Antibody designs against an XRE family transcriptional regulator

Our starting design is an antibody Fv, modelled with both chains resting on a largely helical XRE family transcriptional regulator. The structures and binding effects we discuss all come from computation, and none has been measured.

The target: MPVKEPSPHHIGRQLAAYRRARGLTQAKVGEYLNISGEAVSRLERGQVELSVSKLLQLADLYGCPADELLLAISPRPQDQDVQITSIIKALGEADKQFALEFLQTLATHLAQRK

The starting design: VH: EVQLVESGGGLVKPGGSLKLSCTASGFNFDFKQMSWVRQTPEKRLEWVAFINPVGNQKYYPDTVKGRFTISRDNAENTLYLQMSSLKSEDTAIYYCARLKFMAFDYWGLGTTLTVSS VL: DIQMTQSPSSLSASLGGRVTITCKASQDISIRLAWYQHKPGKGPRLLIHYVSIRRPGIPSRFSGSGSGRDYSFSISNLEPEDVATYYCLQFRRGYSFGAGTKLELK

Predicted starting complex, target first:
């Protein structure tokens, strides 16, 4: 079965649920992401596109498997293109290397499953 | 620059209690999941406890559940493990470990607990 | 719980040689596997994350592969500083380590 295309509101609601379950305020998440709490609110309401970089940071903060959060936002027809450099530019150098290699590993894993 | 320094290990009789501490530096402790992992005399590594950044999610394997409590003081950058009802099987080197992307990416040098009559 | 069966339990190999260590999970762990090096008197050191991703500063002579339940770790061009015990870790469901592989040089 192809993966359903997620909506910004669905992804945002999932992120809000993860945040609340961890006892974190929007302000605290904003501090971690170096954005305002209001910007976190907009992400959770689906009003702003959520980058893979922010998803990886949130996966680390929330202690979720990074692949679970990425699957929630990765639409599958493969004709969607994402600029890898722009996705990871907010990360430190070590996290940048991890993110690039992890995306490749995840793509290989998903291809093996179907 | 990341440092994790455990303390509080020692010799305890079966049924006794002990509290371990771990002081963290070189990173923002407030944002990290933390764990305790132990190495038994047989050189096996066993995960012992997990705590999320806020401290409202704590997880334990069945072998220690109900006897061990992980906690943290984010103002003091300190992780704790309160152990009670200690058994000889709890004899181990106890490591403080930081999680990043769900793996233990930095560990301390460990503190030794011996549970013996 | 997921059990990790690590083999062999010990290895003896020559300087400059190559060794391979395997871990088999009791169920599919979907690439949630890491490899650690442990020397006495120190904390374990994370070498490889998510099967094959080397931590920064880890030489390319350390490598990992695998999927599903079956995973391998190799060290090529063995050096004296590679004498250690090596462990796999699954993190799909809780945390479970393999029993370890003690590596010695001949």
């Amino acid at each position: 079965m192809p993966v359903k295309e997620p909506s910004p509101h669905h992804i945002g609601r999932q992120l809000a649920a993860y945040r609340r379950a961890r006892g974190l305020t929007q302000a605290k998440v904003g501090e971690y992401l170096n954005i305002s709490g209001e910007a976190v609110s907009r992400l959770e309401r689906g009003q702003v596109e959520l980058s893979v970089s922010k998803l990886l940071q949130l996966a680390d903060l929330y202690g979720c498997p990074a692949d679970e959060l990425l699957l929630a936002i990765s639409p599958r027809p493969q004709d969607q293109d994402v600029q890898i450099t722009s996705i990871i530019k907010a990360l430190g150098e070590a996290d940048k290397q991890f993110a690039l290699e992890f995306l490749q590993t995840l793509a290989t894993h998903l291809a093996q499953r179907k | 620059e990341v440092q994790l320094v455990e303390s509080g290990g020692g010799l305890v009789k079966p049924g006794g209690s002990l509290k371990l501490s771990c002081t963290a530096s070189g990173f923002n402790f407030d944002f990290k999941q933390m764990s305790w992992v132990r190495q038994t005399p047989e050189k096996r590594l066993e995960w012992v406890a997990f705590i999320n950044p806020v401290g409202n999610q704590k997880y334990y394997p069945d072998t220690v559940k109900g006897r061990f409590t992980i906690s943290r003081d984010n103002a003091e950058n300190t992780l704790y493990l309160q152990m009670s009802s200690l058994k000889s099987e709890d004899t181990a080197i106890y490591y403080c470990a930081r999680l990043k992307f769900m793996a233990f990416d930095y560990w301390g040098l460990g503190t030794t607990l011996t549970v013996s009559s | 719980d997921i059990q990790m069966t690590q083999s062999p339990s010990s290895l003896s190999a020559s300087l400059g040689g190559r060794v391979t260590i395997t871990c088999k999970a009791s169920q599919d762990i979907s690439i949630r596997l890491a490899w650690y090096q442990h020397k006495p008197g120190k904390g374990p050191r994370l070498l490889i994350h998510y099967v094959s991703i080397r931590r920064p500063g880890i030489p390319s002579r350390f490598s990992g592969s695998g999927s599903g339940r079956d995973y391998s770790f190799s060290i090529s061009n063995l050096e004296p500083e590679d004498v250690a015990t090596y462990y796999c870790l699954q993190f799909r469901r809780g945390y479970s380590f393999g029993a370890g592989t003690k590596l010695e040089l001949k």

Numbering is sequential along each chain. The heavy chain sits around the target's Asp60 and Leu61 and the loop that follows, reaching across to Ala21 through Tyr32. The light chain lies along the target helix carrying Phe98, Phe102 and His109. Each design is built on the best so far and compared with it, and we call that one the reference.

Design 1. We examine light Arg32 to Met with light Ser52 to Arg, and the predicted result is a large loss of binding. In the reference, Arg32 forms a salt bridge with target Asp67, and Ser52 grazes target Thr105. The variant has no reliable pose. Neutral methionine cannot supply that bridge, but the bulky new arginine could also be responsible.

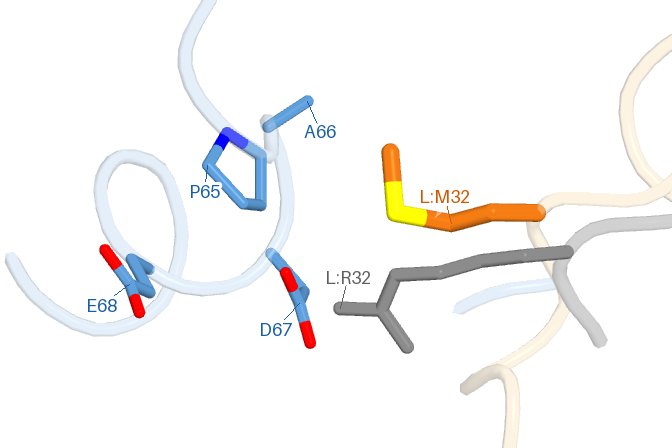
Light Arg32 to Met near target Pro65 through Glu68, with the old side chain gray, the new one orange and the target blue. These views use one predicted model apiece and draw its polar contacts as dashes; some don't hold up in repeat predictions, and the text doesn't count them.

Design 2. As long as heavy Met102 to Arg is included, the binder is expected to underperform the reference. This CDR-H3 methionine lies against target Cys64 and Pro65, and with arginine the placement becomes uncertain. A charge probably suits this nonpolar patch poorly.

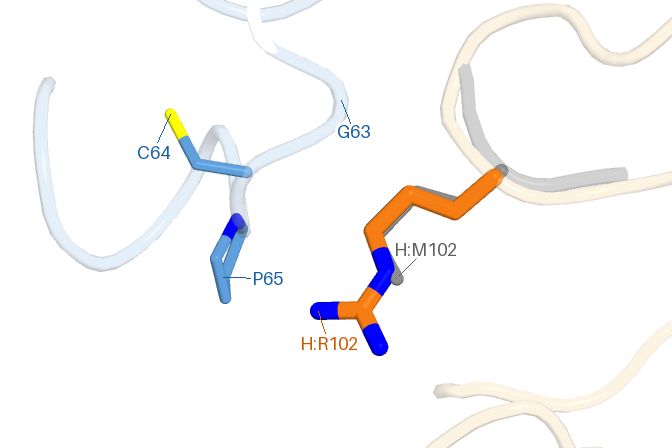
Heavy Met102 to Arg beside target Gly63, Cys64 and Pro65.

Design 3. The variant with heavy Val54 to Leu and light Pro56 to Glu is one to drop, with much weaker predicted binding. Val54, in CDR-H2, rests on target Leu24, while Pro56 has no steady contact. Leucine may crowd its neighbour, or losing proline may loosen CDR-L2. Without a dependable pose, we cannot tell.

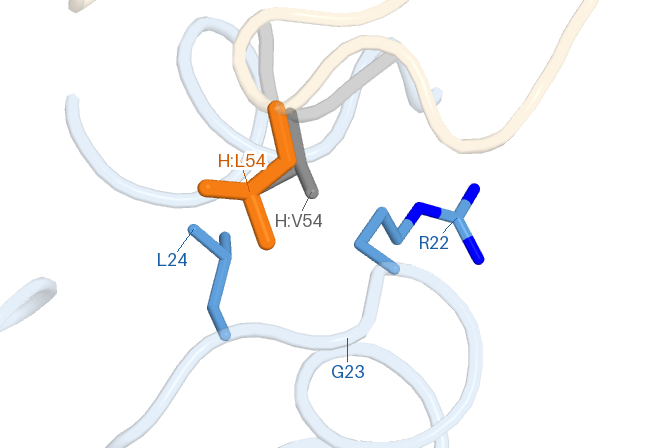
Heavy Val54 to Leu beside target Arg22, Gly23 and Leu24.

Design 4. Predicted binding after light Ser30 to Gly: improved. Either residue only brushes target His109, but next door, light Ile31 gains contact with target Asp67, Phe102 and Leu106. Glycine's backbone freedom may let CDR-L1 settle closer. This becomes the reference.

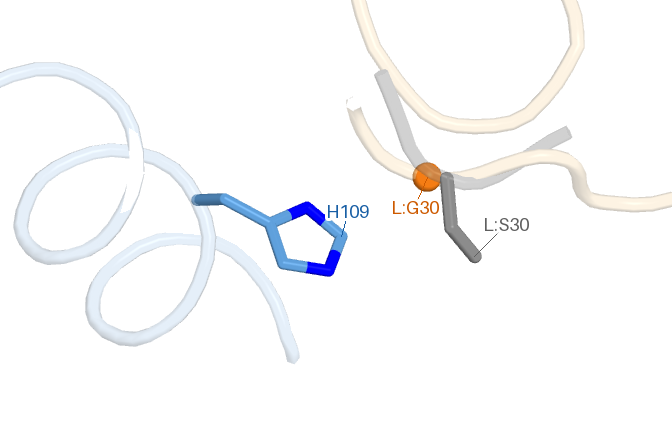
Light Ser30 to Gly near target His109.

Design 5. Applied to the reference, heavy Phe31 to Ile and light Ile53 to Arg strongly disfavor predicted binding. Phe31 nestles among target Lys28, Glu31, Tyr32 and Leu61, while Ile53 covers target Phe98, Glu101 and Phe102. The variant finds no convincing pose. Removing the ring or putting a charge against the phenylalanines could each spoil the packing.

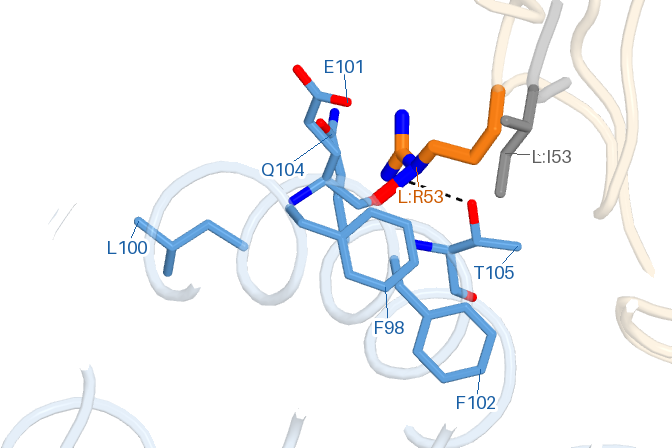
Light Ile53 to Arg near target Phe98, Glu101, Phe102 and Thr105.

Design 6. When you put heavy Lys100 to Tyr and heavy Phe101 to Leu into the binder, predicted affinity rises. Position 100 trades a salt bridge with target Asp95 for packing against target Asp60 and Phe98. Leu101 touches target Ala59 in place of Leu56, keeping the contacts with Asp60 and Phe98 and its backbone hydrogen bond to Asp60. Heavy Met102 loses touch with target Gly63. The pair may fit better around Asp60, though neither change can claim the gain alone. Both go into the reference.

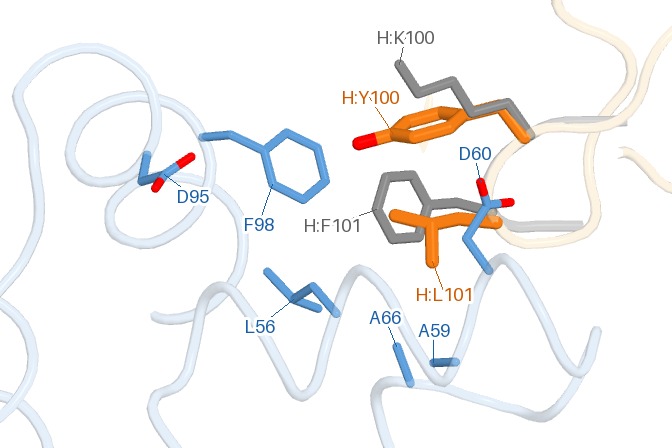
Heavy Lys100 to Tyr and Phe101 to Leu among target Leu56, Ala59, Asp60, Asp95 and Phe98.

Design 7. Next we examine heavy Gln33 to Asn with heavy Ala103 to Ser, and the prediction is a gain over the reference. The shorter amide keeps hydrogen bonds to the target backbone at Asp60 and Leu61 but gives up Gly63. Position 103 has no steady contact either way. Heavy Leu101, heavy Met102 and light His49 gain target Ala66, Gly63 and Phe98 respectively, while heavy Tyr100 leaves Phe98 and light Arg32 loses a salt bridge to target Glu68. This suggests a reseating that we cannot assign to one change. We carry both forward.

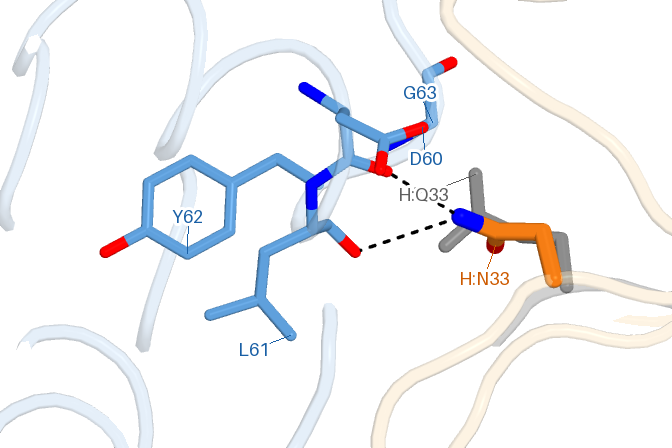
Heavy Gln33 to Asn beside target Asp60 through Gly63.

Design 8. With light Tyr50 to Trp included, the binder should track the reference closely in predicted binding. Tyrosine hydrogen-bonds to the backbone of target Ala66 and contacts Ala66, Phe98 and Phe102. Tryptophan keeps only Phe102 and adds target Asp67, while light Arg32 regains Glu68. Gains and losses here and nearby seem to cancel, and tyrosine stays.

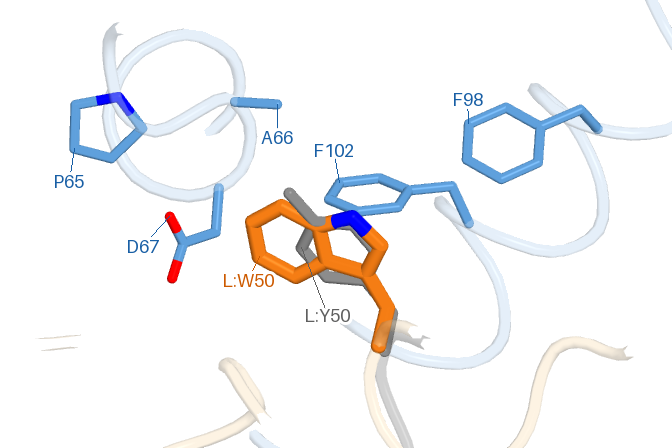
Light Tyr50 to Trp among target Ala66, Asp67, Phe98 and Phe102.

Design 9. The variant with heavy Tyr100 to Asn and heavy Leu101 to Ile is set aside, as it is predicted to bind far worse. Asparagine hardly reaches target Asp60, where tyrosine packs. Isoleucine keeps the backbone hydrogen bond and most of leucine's contacts, but misses target Leu56, which leucine reaches in the reference. The lost ring or isoleucine's branching near the backbone could explain it.

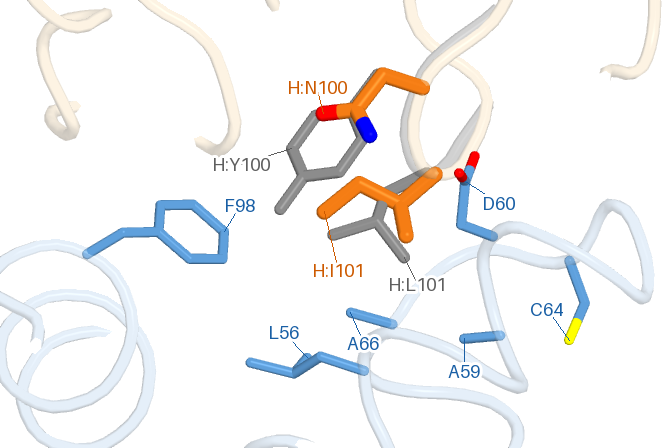
Heavy Tyr100 to Asn and Leu101 to Ile near target Leu56, Ala59, Asp60, Ala66 and Phe98.

Design 10. Predicted binding after heavy Asp30 to Glu and light Arg93 to Ser: about the same. Either acid forms a salt bridge with target Lys28, although the longer one also approaches the like charge of target Glu31. Light position 93 has no steady contact before or after. Keeping the bridge may be enough, and the reference stands.

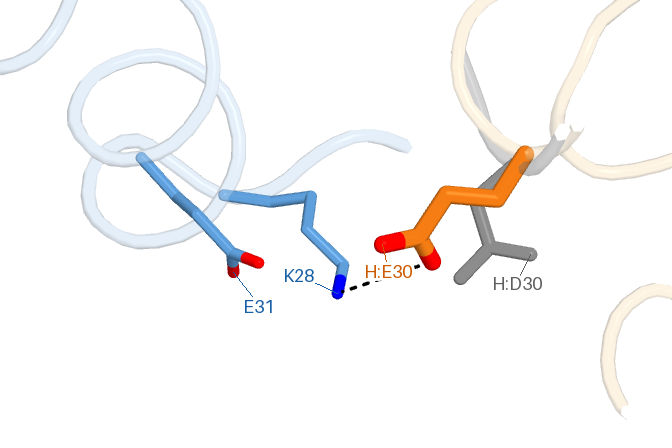
Heavy Asp30 to Glu near target Lys28 and Glu31.

Design 11. Applied to the reference, light His49 to Glu disfavors binding in the prediction. This framework histidine leans on target Phe98, which glutamate scarcely touches. Farther away, heavy Asn33 loses its hydrogen bond to target Leu61, and heavy Asn56 lets go of target Ala21 and Arg22. An acid is probably a poor partner for the aromatic ring, and the disturbance seems to spread.

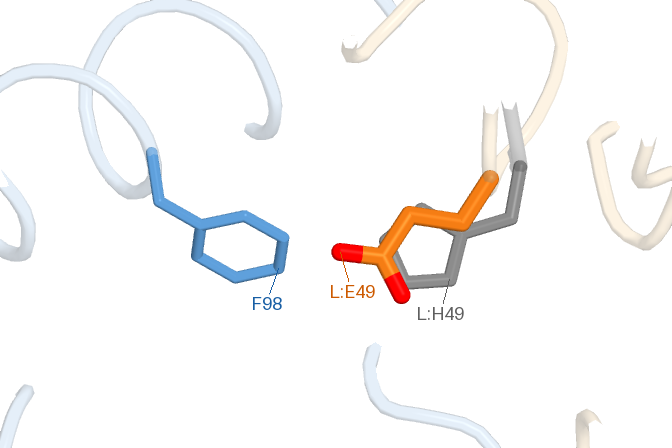
Light His49 to Glu beside target Phe98.

Design 12. When you put heavy Met102 to Leu into the binder, predicted affinity holds. Leucine keeps target Gly63 and Pro65 but not Cys64. Heavy Leu101 and light Tyr50 lose target Ala66, while heavy Tyr100 regains Phe98 and light Arg32 regains Glu68. Set beside the arginine in design 2, this suggests that nonpolar character matters more than exact shape. We keep methionine.

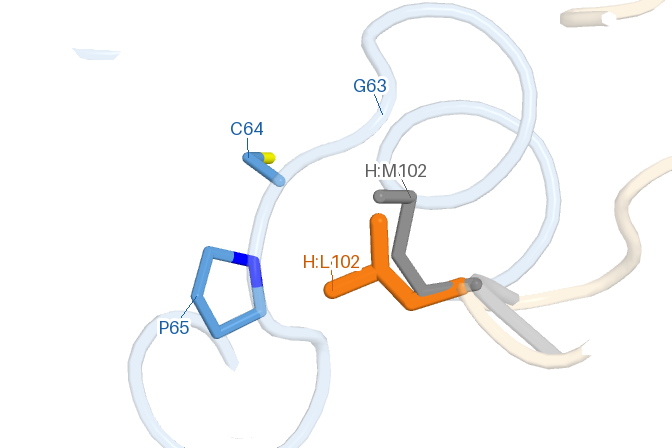
Heavy Met102 to Leu beside target Gly63, Cys64 and Pro65.

Design 13. Now we examine heavy Lys32 to Tyr, and the computed result is a large loss. The lysine's salt bridge to target Asp60 gives way to a glancing touch. Heavy Phe31 also loses target Leu61, and heavy Asn56 loses Ala21 and Arg22. Since this change comes alone, it is good evidence that the charge pair helps anchor the heavy chain.

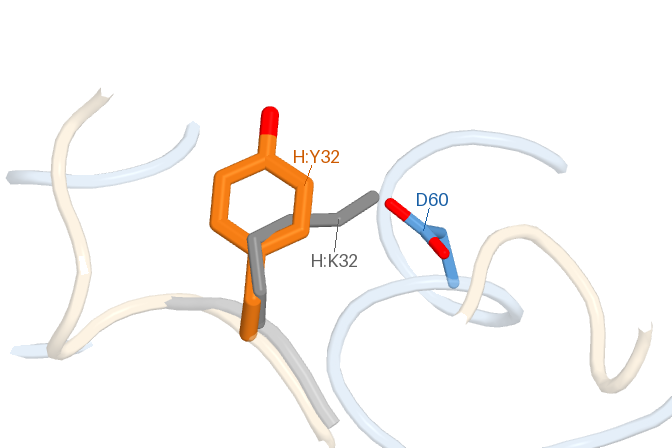
Heavy Lys32 to Tyr beside target Asp60.

Design 14. As long as heavy Asp30 to Gly and heavy Pro53 to Arg are included, the binder is expected to fall far short of the reference. Asp30 pairs with target Lys28, Pro53 just brushes target Leu61, and the variant has no trustworthy pose. Glycine cannot make the salt bridge that glutamate preserves, and arginine may crowd or reshape CDR-H2. Either could be the cause.

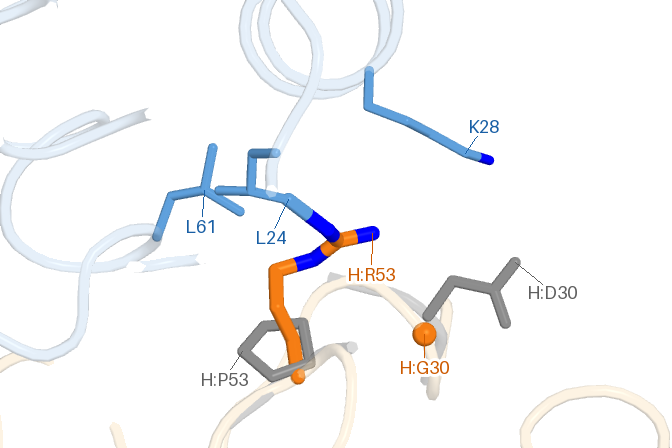
Heavy Asp30 to Gly and Pro53 to Arg near target Leu24, Lys28 and Leu61.

Design 15. The variant with light Arg32 to Tyr and light Ser52 to Tyr is dropped, with far poorer predicted binding. Light Tyr32 keeps target Pro65 and touches Asp67, but a hydrogen bond replaces the salt bridge. Light Tyr52 rests on target Thr105 without serine's hydrogen bond. Several neighbouring contacts with target Ala66 and Asp67 also go. As in design 1, the charge disappears while position 52 grows, so the two explanations remain tangled.

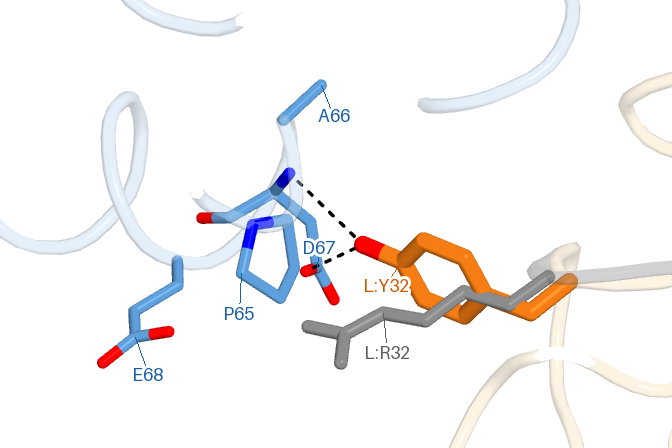
Light Arg32 to Tyr near target Pro65 through Glu68.

Design 16. Predicted binding after heavy Leu101 to Phe and light Ile53 to Gly: sharply reduced. Phenylalanine keeps leucine's contacts except target Ala59, but heavy Tyr100 comes off Asp60. Glycine abandons target Phe98 and Phe102 and only skims Glu101, to which the backbone of light Arg54 gains a hydrogen bond. Uncovering the aromatic patch is a plausible cost, though the CDR-H3 change may contribute too.

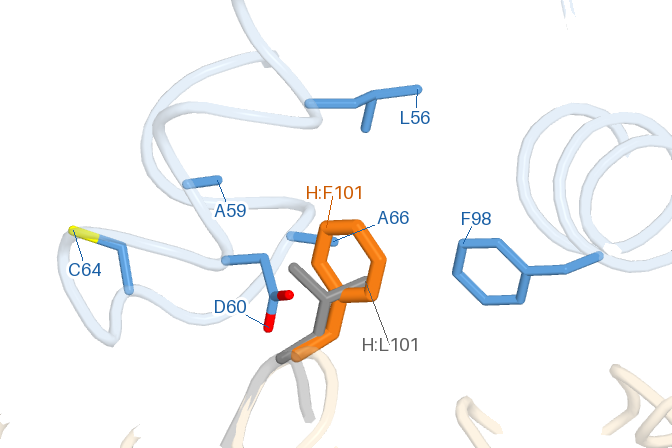
Heavy Leu101 to Phe among target Leu56, Ala59, Asp60, Ala66 and Phe98.

Design 17. Applied to the reference, heavy Asn52 to Glu and light Ser52 to Asn strongly disfavor predicted binding. The light chain keeps its hydrogen bond to target Thr105. Heavy Glu52 loses the bond to the backbone of target Arg22, perhaps because a carboxylate cannot donate one as an amide does. Heavy Asn56 loses Ala21 and Arg22, and heavy Asn33 its bond to Leu61, although heavy Gln57 picks up the Ala21 backbone. The contacts point toward the heavy change without isolating it.

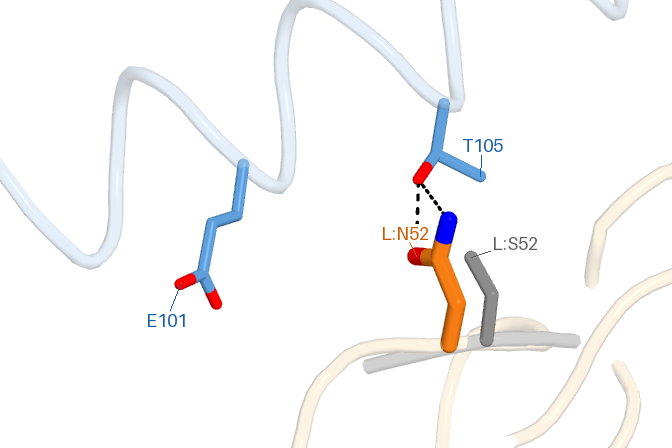
Light Ser52 to Asn near target Glu101 and Thr105.

The best overall is design 7, which has a confidently modelled interface and is predicted to bind far better than the start. It carries light Ser30 to Gly, along with heavy Gln33 to Asn, Lys100 to Tyr, Phe101 to Leu and Ala103 to Ser.

Its sequence: VH: EVQLVESGGGLVKPGGSLKLSCTASGFNFDFKNMSWVRQTPEKRLEWVAFINPVGNQKYYPDTVKGRFTISRDNAENTLYLQMSSLKSEDTAIYYCARLYLMSFDYWGLGTTLTVSS VL: DIQMTQSPSSLSASLGGRVTITCKASQDIGIRLAWYQHKPGKGPRLLIHYVSIRRPGIPSRFSGSGSGRDYSFSISNLEPEDVATYYCLQFRRGYSFGAGTKLELK

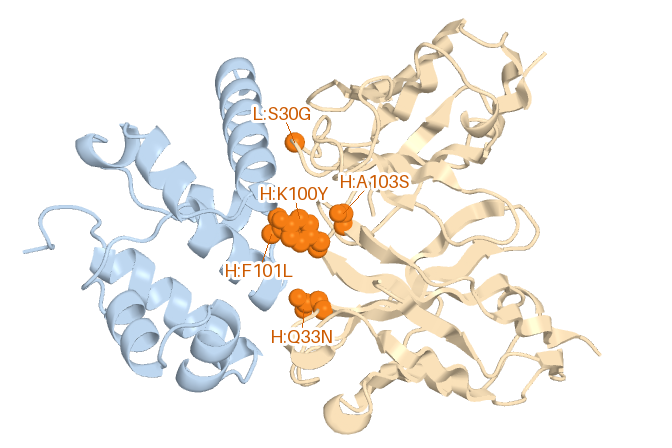
The whole final complex, with the target pale blue, the binder pale orange and side chains that differ from the start as orange spheres.

So what does this target want? Around its Asp60, the predictions favor a positive charge at heavy 32 and the pairing of heavy Tyr100 with Leu101. Heavy 102 does best with a nonpolar side chain, methionine or leucine, against the target loop at Pro65. Small amides at heavy 33, 52 and 56 bond to the target backbone, while an acid at heavy 30 meets target Lys28 and heavy Phe31 packs nearby.

On the light chain, the predictions favor glycine at 30 and covering the target's Phe98 and Phe102 with Ile31, His49, an aromatic at 50 and Ile53. The favored design also keeps light Arg32 against target Asp67 and a small serine at light 52.

The clearest things to avoid, because each is tested alone, are tyrosine at heavy 32, arginine at heavy 102 and glutamate at light 49. Paired changes add more tentative warnings against giving up the salt bridges to target Lys28 and Asp67, stripping cover from the target's phenylalanines, or putting an acid at heavy 52.